Q: How does the starting antibody Fv sit on its target, the ISSpnII transposase of Streptococcus downei MFe28?

Target: MKFTQKMLSELKQAQKDSFLSRFHRRIQAVYFRAQKKTYKEIKELLDLPHDTVWRLVKMYEKEGLSALITEIEAVADALT

Starting design: VH: EVKLVESEGGLVQPGSSMKFSCTASGFTFSDYWMAWVRQVPGKGLEWVANINKDGDYIDYLDSLKSRFIISRDNAKNILYLQMSSLKSEDTATYYCARTDGGTTMDYWGQGTTLTVSS VL: DIVMTQSQKFMSTSVGDRVSVTCKASQNIRFLLAWYQQKPGQSPKALIYSGSNRDSGVPDRFTGSGSGTDFTLTINNVQSEDLAYFCQQYYSKRATFGGGTKLEIK

This is the structural model for those sequences.
Amino acid sequence: MKFTQKMLSELKQAQKDSFLSRFHRRIQAVYFRAQKKTYKEIKELLDLPHDTVWRLVKMYEKEGLSALITEIEAVADALT
Amino acid sequence: EVKLVESEGGLVQPGSSMKFSCTASGFTFSDYWMAWVRQVPGKGLEWVANINKDGDYIDYLDSLKSRFIISRDNAKNILYLQMSSLKSEDTATYYCARTDGGTTMDYWGQGTTLTVSS
Amino acid sequence: DIVMTQSQKFMSTSVGDRVSVTCKASQNIRFLLAWYQQKPGQSPKALIYSGSNRDSGVPDRFTGSGSGTDFTLTINNVQSEDLAYFCQQYYSKRATFGGGTKLEIK
Repeated sequence: MKFTQKMLSELKQAQKDSFLSRFHRRIQAVYFRAQKKTYKEIKELLDLPHDTVWRLVKMYEKEGLSALITEIEAVADALT
Repeated sequence: EVKLVESEGGLVQPGSSMKFSCTASGFTFSDYWMAWVRQVPGKGLEWVANINKDGDYIDYLDSLKSRFIISRDNAKNILYLQMSSLKSEDTATYYCARTDGGTTMDYWGQGTTLTVSS
Repeated sequence: DIVMTQSQKFMSTSVGDRVSVTCKASQNIRFLLAWYQQKPGQSPKALIYSGSNRDSGVPDRFTGSGSGTDFTLTINNVQSEDLAYFCQQYYSKRATFGGGTKLEIK
């Protein structure tokens, strides 16, 4: 996936938003991928399952930032 | 320079079908999501459909999903909208739009007008 | 669907004025709001994304603010063209737009 500068700015803004704090690990996973960290590096940095990191990046690729910050019961609970 | 050019519009009768195309230039078409948005004269904008880079994710306005088909040809840099069972309420100017990060539209075509009238 | 309301359909103003266009969402959309400008007979042009970030080439006289449900586009030094402004939420994958606000410039 190619990340534009607009995408990077949006991900940064989301990481700083206190109302999005429960989603920050999800946002950080995608942000680190946008900075070209490997899935292995992101898994270790954030203590996330590898399939979770891959799935978050795929969700972002298909639906944008809103996919990361929407309260989808199963996924949101798993990351809190 | 980013440029999006919609095909010529038309006047059709209710129940007809029509296909719009949008030719893209000035950017790598296959790197971007694309959308169709329509504007009824004197009224606001309405999102119609979007399609991701590869065409493997597509979403529609619920009321249109049975009648409208969005598709893309990345080899030719063309976005399509196939419209069937047209109704008078489909009368609008249709815009091809490039999306950045999902549903924001950073570049729009000049628009093409569909009129559905008996 | 998330309803976007621009309660002011028309606003009278003069060249050089400061004007504020408002947009209200029917639910919390965080900061995921865009603003567009449309001139008569033309297609929309992107102005603001993420509530407050200007798109490339947009002059700093355009300022976006707000989050949650209440958003404002502030236009400083209004210029002499009939212009319409639309907000759009993208919190939902199903984008929706406000009805638009047209400036009547004297």

A: All structures and binding effects here are computed, not measured. Antibody residues are marked HC (heavy chain) or LC (light chain), unmarked residues are the target's, and numbering is sequential along each chain.

The HC loops reach Lys2, Thr4, Lys6 and the stretch from Glu61 to Glu63. The LC covers the helix bearing Lys6, Glu10 and Gln13, plus nearby Leu20, Leu65 and Ile69.

Q: What does HC p.Trp33His do in the first trial?

A: This CDR-H1 tryptophan hydrogen-bonds to the Glu61 backbone and lies against Glu61, Lys62 and Glu63. Histidine is predicted to improve binding and joins the running best. It keeps only the backbone bond, but HC Lys53 gains a salt bridge to Glu61, HC Tyr57 bonds to Glu63, and LC Leu32 meets Glu10. The smaller ring may let its neighbours approach.

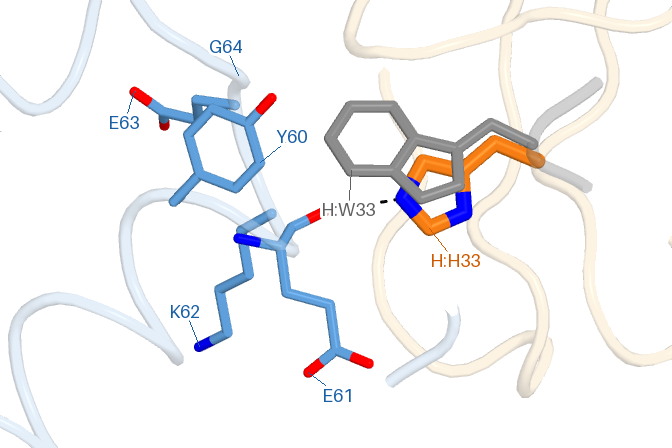
HC p.Trp33His beside Glu61 to Glu63, with the old side chain gray, the new one orange and target residues blue. Only one of the repeated predictions is pictured each time, with dashes for its possible hydrogen bonds; some don't hold up in repeat predictions, and the text doesn't count them.

Q: And HC p.Asp100His, in CDR-H3?

A: The aspartate hydrogen-bonds to Thr4 and touches Lys6. Predicted affinity is essentially unchanged, so aspartate stays. Histidine rests against Met7 instead, which may offset the lost contacts.

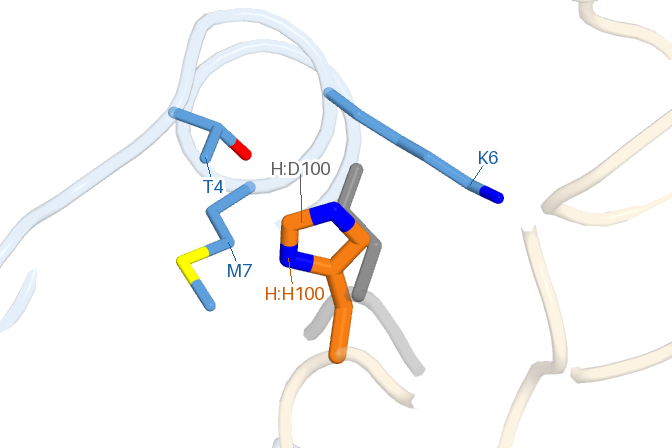
HC p.Asp100His with Thr4, Lys6 and Met7.

Q: What about LC p.Phe31Val, in CDR-L1?

A: The phenylalanine sits among Glu10, Gln13, Ala14 and Leu65. Valine is expected to reduce affinity sharply. No reliable pose emerges; a short, branched side chain probably cannot span that surface.

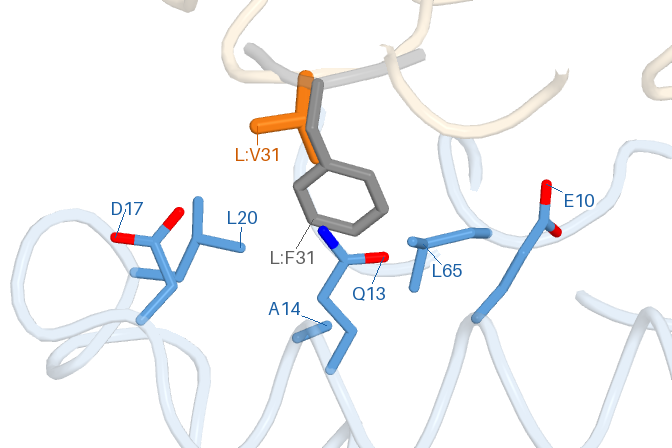
LC p.Phe31Val near Glu10, Gln13, Ala14 and Leu65.

Q: How does LC p.Tyr90Phe fare?

A: This CDR-L3 tyrosine hydrogen-bonds to Glu10. Removing its hydroxyl is predicted to impair binding. Phenylalanine only grazes Ser66, and HC Tyr57 loses its bond to Glu63. The Glu10 carboxylate likely needs a donor here.

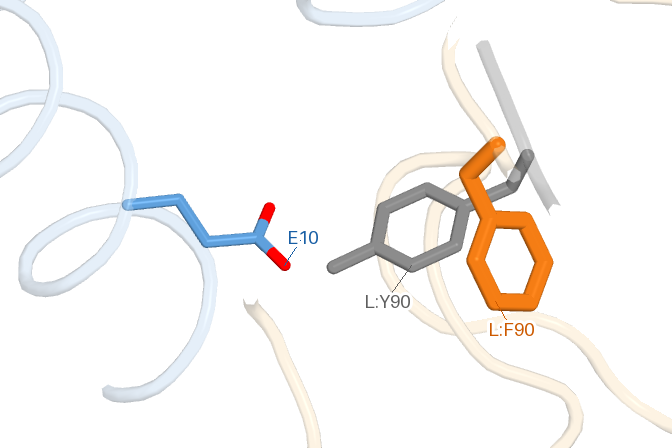
LC p.Tyr90Phe beside Glu10.

Q: What happens with LC p.Tyr49Leu?

A: This framework tyrosine lies against Lys6. With leucine, binding is predicted to be greatly impaired. The Lys6 contact survives and LC Arg30 reaches Phe19, but LC Ser50 loses its Glu10 bond and LC Phe31 leaves Leu65. The ring may help seat the neighbouring loops.

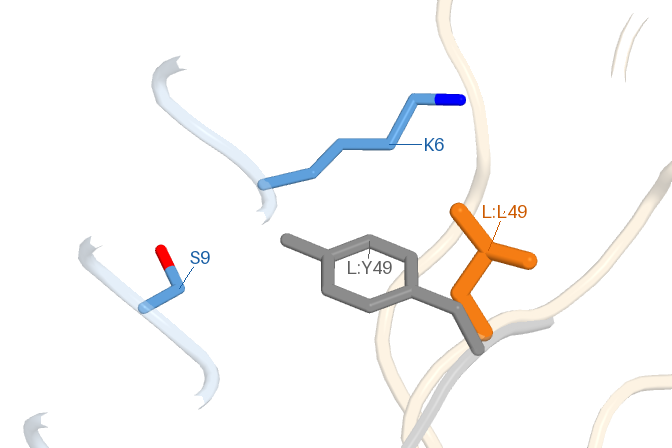
LC p.Tyr49Leu with Lys6 and Ser9.

Q: And next door, LC p.Ser50Pro?

A: This CDR-L2 serine hydrogen-bonds to Glu10, with a backbone bond to Gln13 as well. Proline is expected to reduce affinity severely. The complex cannot be placed with confidence, but proline donates no hydrogen bond and could distort the loop.

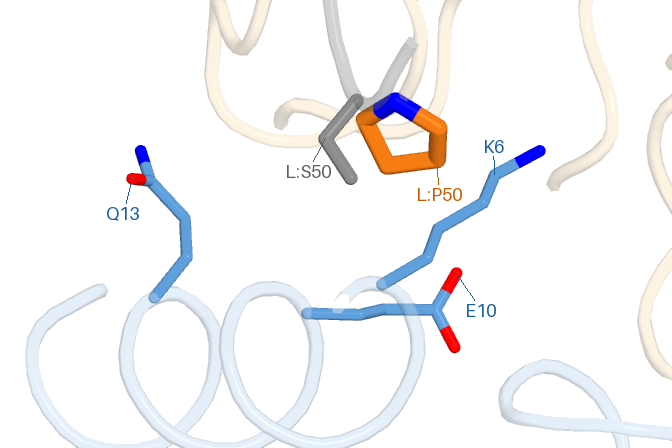
LC p.Ser50Pro near Lys6, Glu10 and Gln13.

Q: What if LC p.Tyr49Phe and LC p.Ser50Asp come together?

A: The original pair contacts Lys6, Glu10 and Gln13. The combination is predicted to impair binding greatly. LC Phe49 touches Lys6 and Ser9, while LC Asp50 keeps the Gln13 bond but puts a negative charge beside Glu10, which loses its bond to LC Tyr90. Repulsion is plausible, though neither mutation is tested alone.

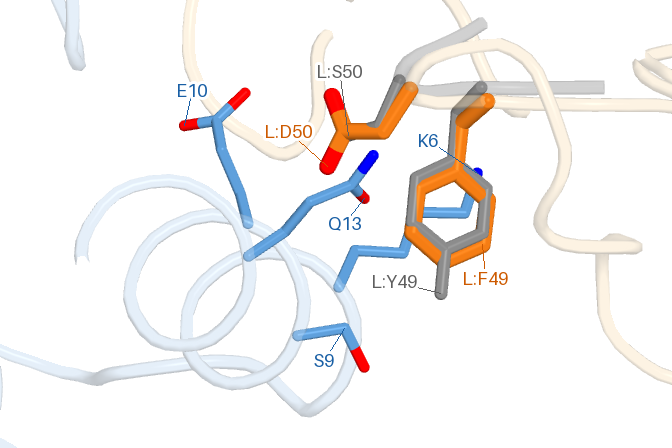
LC p.Tyr49Phe and LC p.Ser50Asp with Lys6, Ser9, Glu10 and Gln13.

Q: What does LC p.Asp55Ser do?

A: This CDR-L2 aspartate forms a salt bridge with Lys6. Serine is expected to enhance affinity and is carried forward alongside HC His33. It makes no lasting target contact, but Lys6 gains a backbone hydrogen bond with HC Asp100 and packing from HC Thr104 and LC Tyr90. Releasing the lysine may let it settle between the two chains.

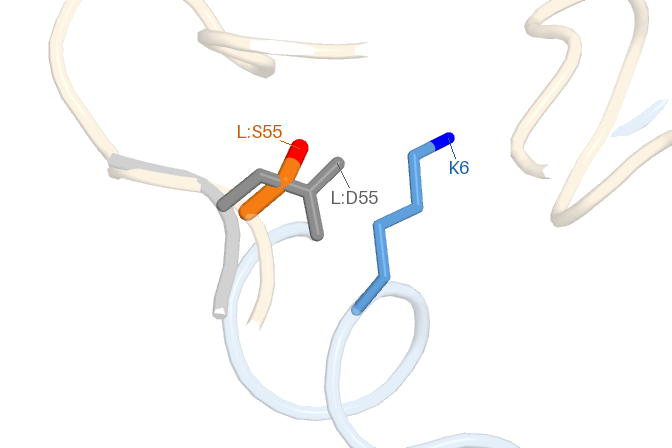
LC p.Asp55Ser beside Lys6.

Q: On that running best, what about LC p.Ser50Lys?

A: The serine still bonds to Glu10 and Gln13. Lysine is predicted to impair binding severely, and its pose is uncertain. Although its charge complements Glu10, it may be too long for a site that suits a small hydroxyl.

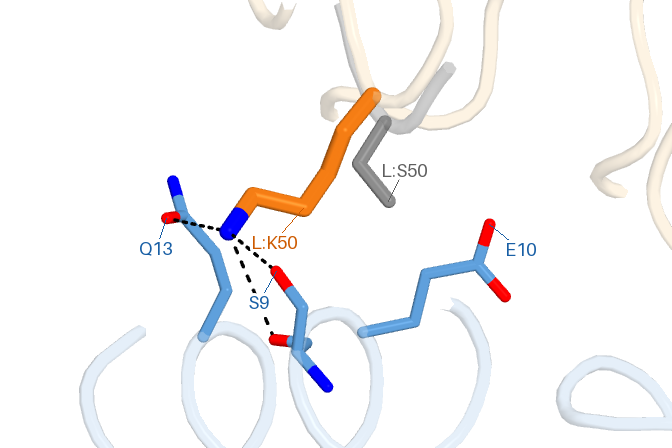
LC p.Ser50Lys near Ser9, Glu10 and Gln13.

Q: How does HC p.Asp100Pro compare?

A: The aspartate now has a backbone bond to Lys6 as well as its Thr4 bond. A large reduction in affinity is expected. No dependable structure results, though proline may force an unsuitable shape on CDR-H3.

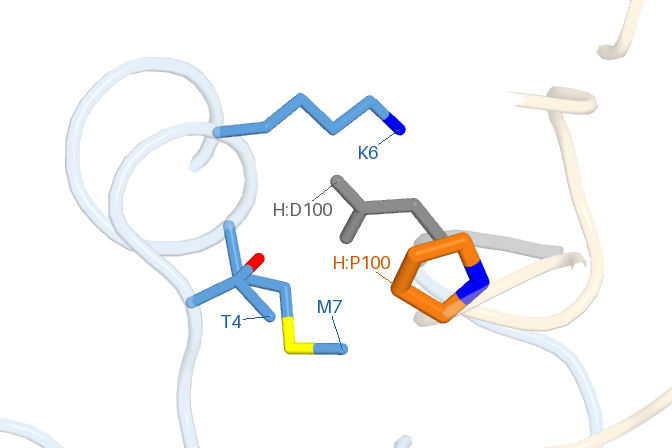
HC p.Asp100Pro laid onto the earlier design's pose, with Thr4, Lys6 and Met7.

Q: And LC p.Phe31Tyr?

A: The ring contacts Glu10, Gln13, Ala14 and Leu65. Adding a hydroxyl is predicted to impair binding greatly. Tyrosine keeps Gln13 and bonds to the Ala14 backbone, and LC Lys93 meets Glu63, but the ring leaves Glu10 and Leu65. Together with valine, this suggests a close fit for phenylalanine.

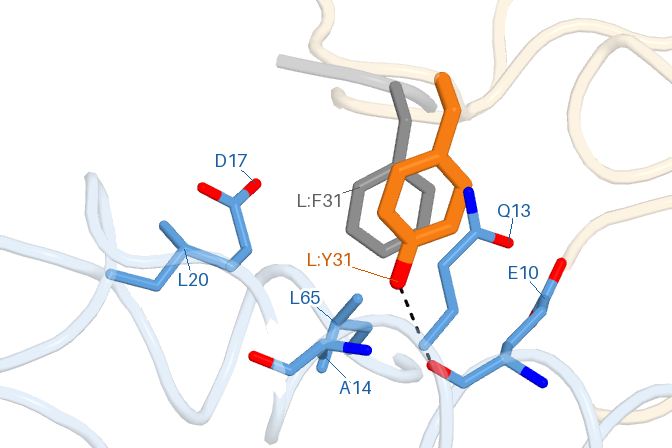
LC p.Phe31Tyr among Glu10, Gln13, Ala14 and Leu65.

Q: What comes of LC p.Tyr49Glu?

A: The tyrosine still flanks Lys6. Glutamate is expected to reduce affinity steeply, leaving no trustworthy pose. A broad ring probably supports the lysine's long side chain better than either leucine or an opposite charge does.

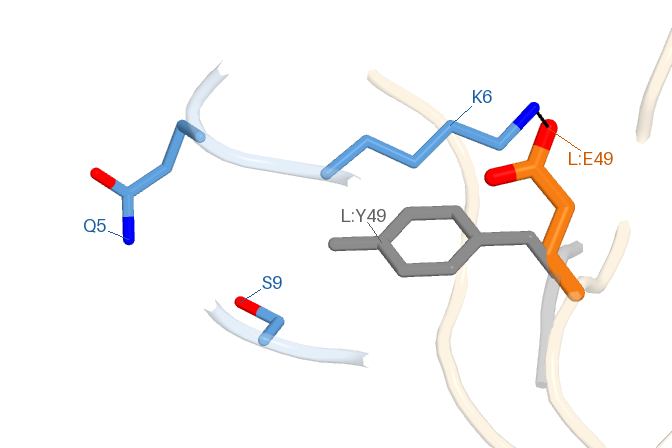
LC p.Tyr49Glu with Gln5, Lys6 and Ser9.

Q: What about HC p.Asp100Gln?

A: The aspartate bonds to Thr4 and Lys6. Glutamine is predicted to impair binding greatly. It touches both and keeps the Thr4 bond, but Lys6 loses the backbone bond and its packing with LC Tyr90. Since histidine is tolerated in an earlier design, neither charge nor these contacts fully explain the drop.

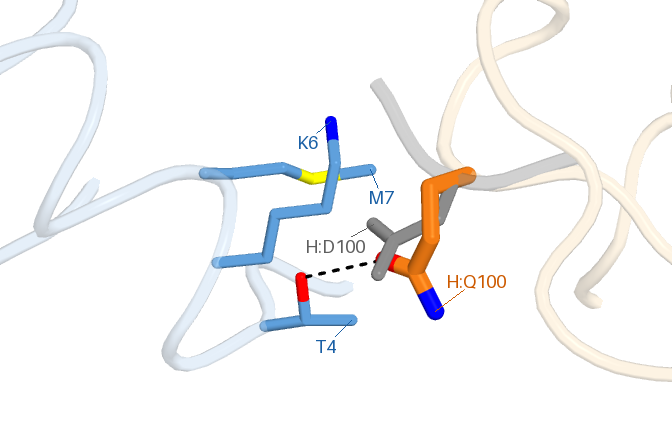
HC p.Asp100Gln beside Thr4, Lys6 and Met7.

Q: What happens when HC p.His33Trp accompanies HC p.Lys53Tyr?

A: The histidine bonds to the Glu61 backbone, and the CDR-H2 lysine pairs with that residue's carboxylate. Together the mutations are expected to enhance affinity, and both enter the running best.

HC Tyr53 lies against Met1 and Lys2 and bonds to the Lys2 backbone, while the restored tryptophan only brushes Glu61 and Lys62. LC Lys93 gains a bond to the Glu61 backbone and contact with Lys62, and LC Tyr91 packs against Ser66. HC Tyr57 leaves Glu63, and HC Asp100 loses its Lys6 backbone bond. The new contacts may outweigh those losses, but neither mutation can be credited alone.

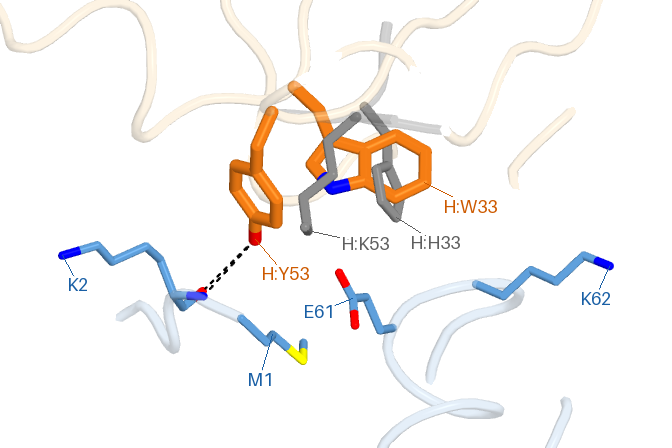
HC p.His33Trp and HC p.Lys53Tyr with Met1, Lys2, Glu61 and Lys62.

Q: And HC p.Asp31Gly with HC p.Asp100Tyr?

A: HC Asp31 forms a salt bridge with Lys2, while HC Asp100 contacts Thr4 and Lys6. The pair is predicted to impair binding severely. With no reliable pose, a lost salt bridge and crowding by tyrosine both remain possible causes.

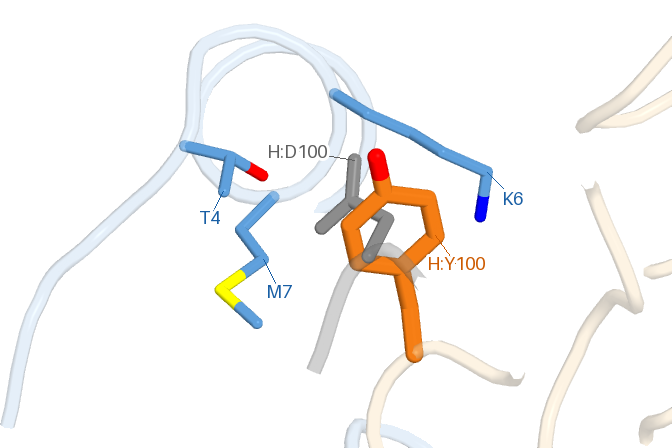
HC p.Asp100Tyr near Thr4, Lys6 and Met7.

Q: How does HC p.Gly101Phe turn out?

A: This CDR-H3 glycine scarcely reaches Met7. Phenylalanine is expected to reduce affinity. It contacts Met1, Met7, Tyr60 and Glu61, but HC Tyr53 loses its packing against Lys2. The added bulk may displace a more useful contact or strain the loop.

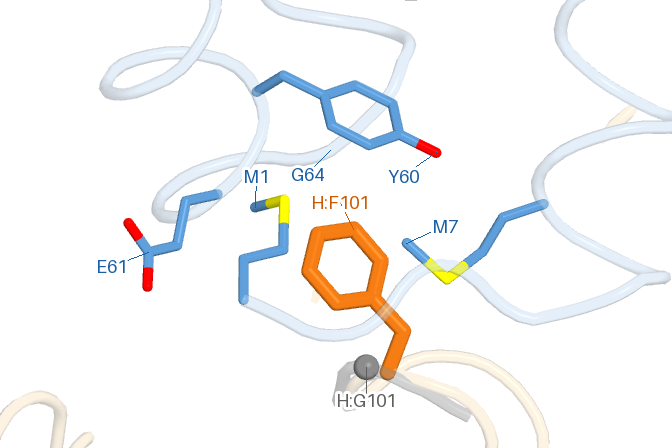
HC p.Gly101Phe among Met1, Met7, Tyr60 and Glu61.

Q: What about HC p.Asp100Pro with LC p.Lys93Arg?

A: The aspartate contacts Thr4 and Lys6; the CDR-L3 lysine bonds to the Glu61 backbone and touches Lys62 and Glu63. Binding is predicted to be greatly impaired. Arginine bonds to the backbone from Tyr60 to Glu63 and HC Tyr53 bonds to Glu61, but proline merely touches Thr4, and LC Tyr90 leaves Lys6. Proline is the likelier cause, given its earlier result alone.

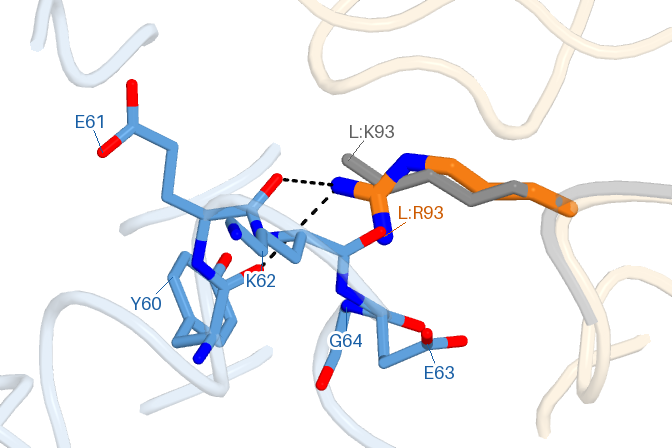
LC p.Lys93Arg beside Tyr60 to Gly64.

Q: And HC p.Gly101Arg with HC p.Thr104Tyr?

A: The glycine skims Met7, and the threonine rests against Lys6. These mutations are expected to reduce affinity sharply. The pose is unresolved; two large side chains may overcrowd CDR-H3, though their effects cannot be separated.

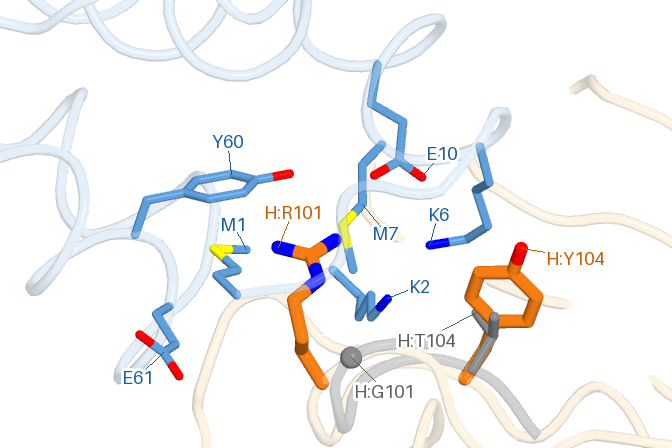
HC p.Gly101Arg and HC p.Thr104Tyr laid onto the earlier design's pose, near Lys6, Met7, Tyr60 and Glu61.

Q: Which design is best overall?

A: The one carrying HC p.Lys53Tyr and LC p.Asp55Ser, with HC Trp33 restored. It is predicted to bind far better than the start, with a confidently modelled interface.

Final design: VH: EVKLVESEGGLVQPGSSMKFSCTASGFTFSDYWMAWVRQVPGKGLEWVANINYDGDYIDYLDSLKSRFIISRDNAKNILYLQMSSLKSEDTATYYCARTDGGTTMDYWGQGTTLTVSS VL: DIVMTQSQKFMSTSVGDRVSVTCKASQNIRFLLAWYQQKPGQSPKALIYSGSNRSSGVPDRFTGSGSGTDFTLTINNVQSEDLAYFCQQYYSKRATFGGGTKLEIK

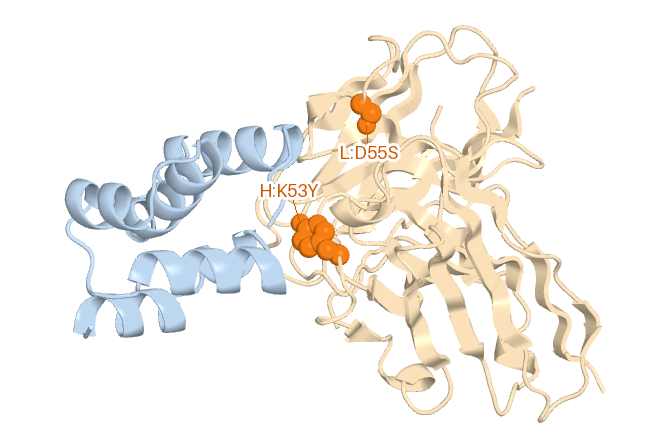
The final complex, with the target pale blue, the binder pale orange and side chains that differ from the start as orange spheres.

Q: What does this target want from a binder?

A: The predictions favor surrounding Lys6 with LC Tyr49, LC Tyr90 and HC Thr104, with a hydrogen bond from HC Thr103 and neutral serine at LC 55. They favor hydroxyl donors for Glu10 at LC Ser50 and LC Tyr90, and a plain aromatic ring at LC 31 against Ala14 and Leu65. In the best model, HC Asp31 and HC Tyr53 hold Lys2, HC Asp100 bonds to Thr4, and LC Lys93 reaches the Glu61 backbone.

They disfavor proline at LC 50 or HC 100, glutamine at HC 100, charge at LC 50, losing the ring at LC 49, and bulk at HC 101. An extra contact or a complementary charge seems to be of little use if it unsettles the neighbours.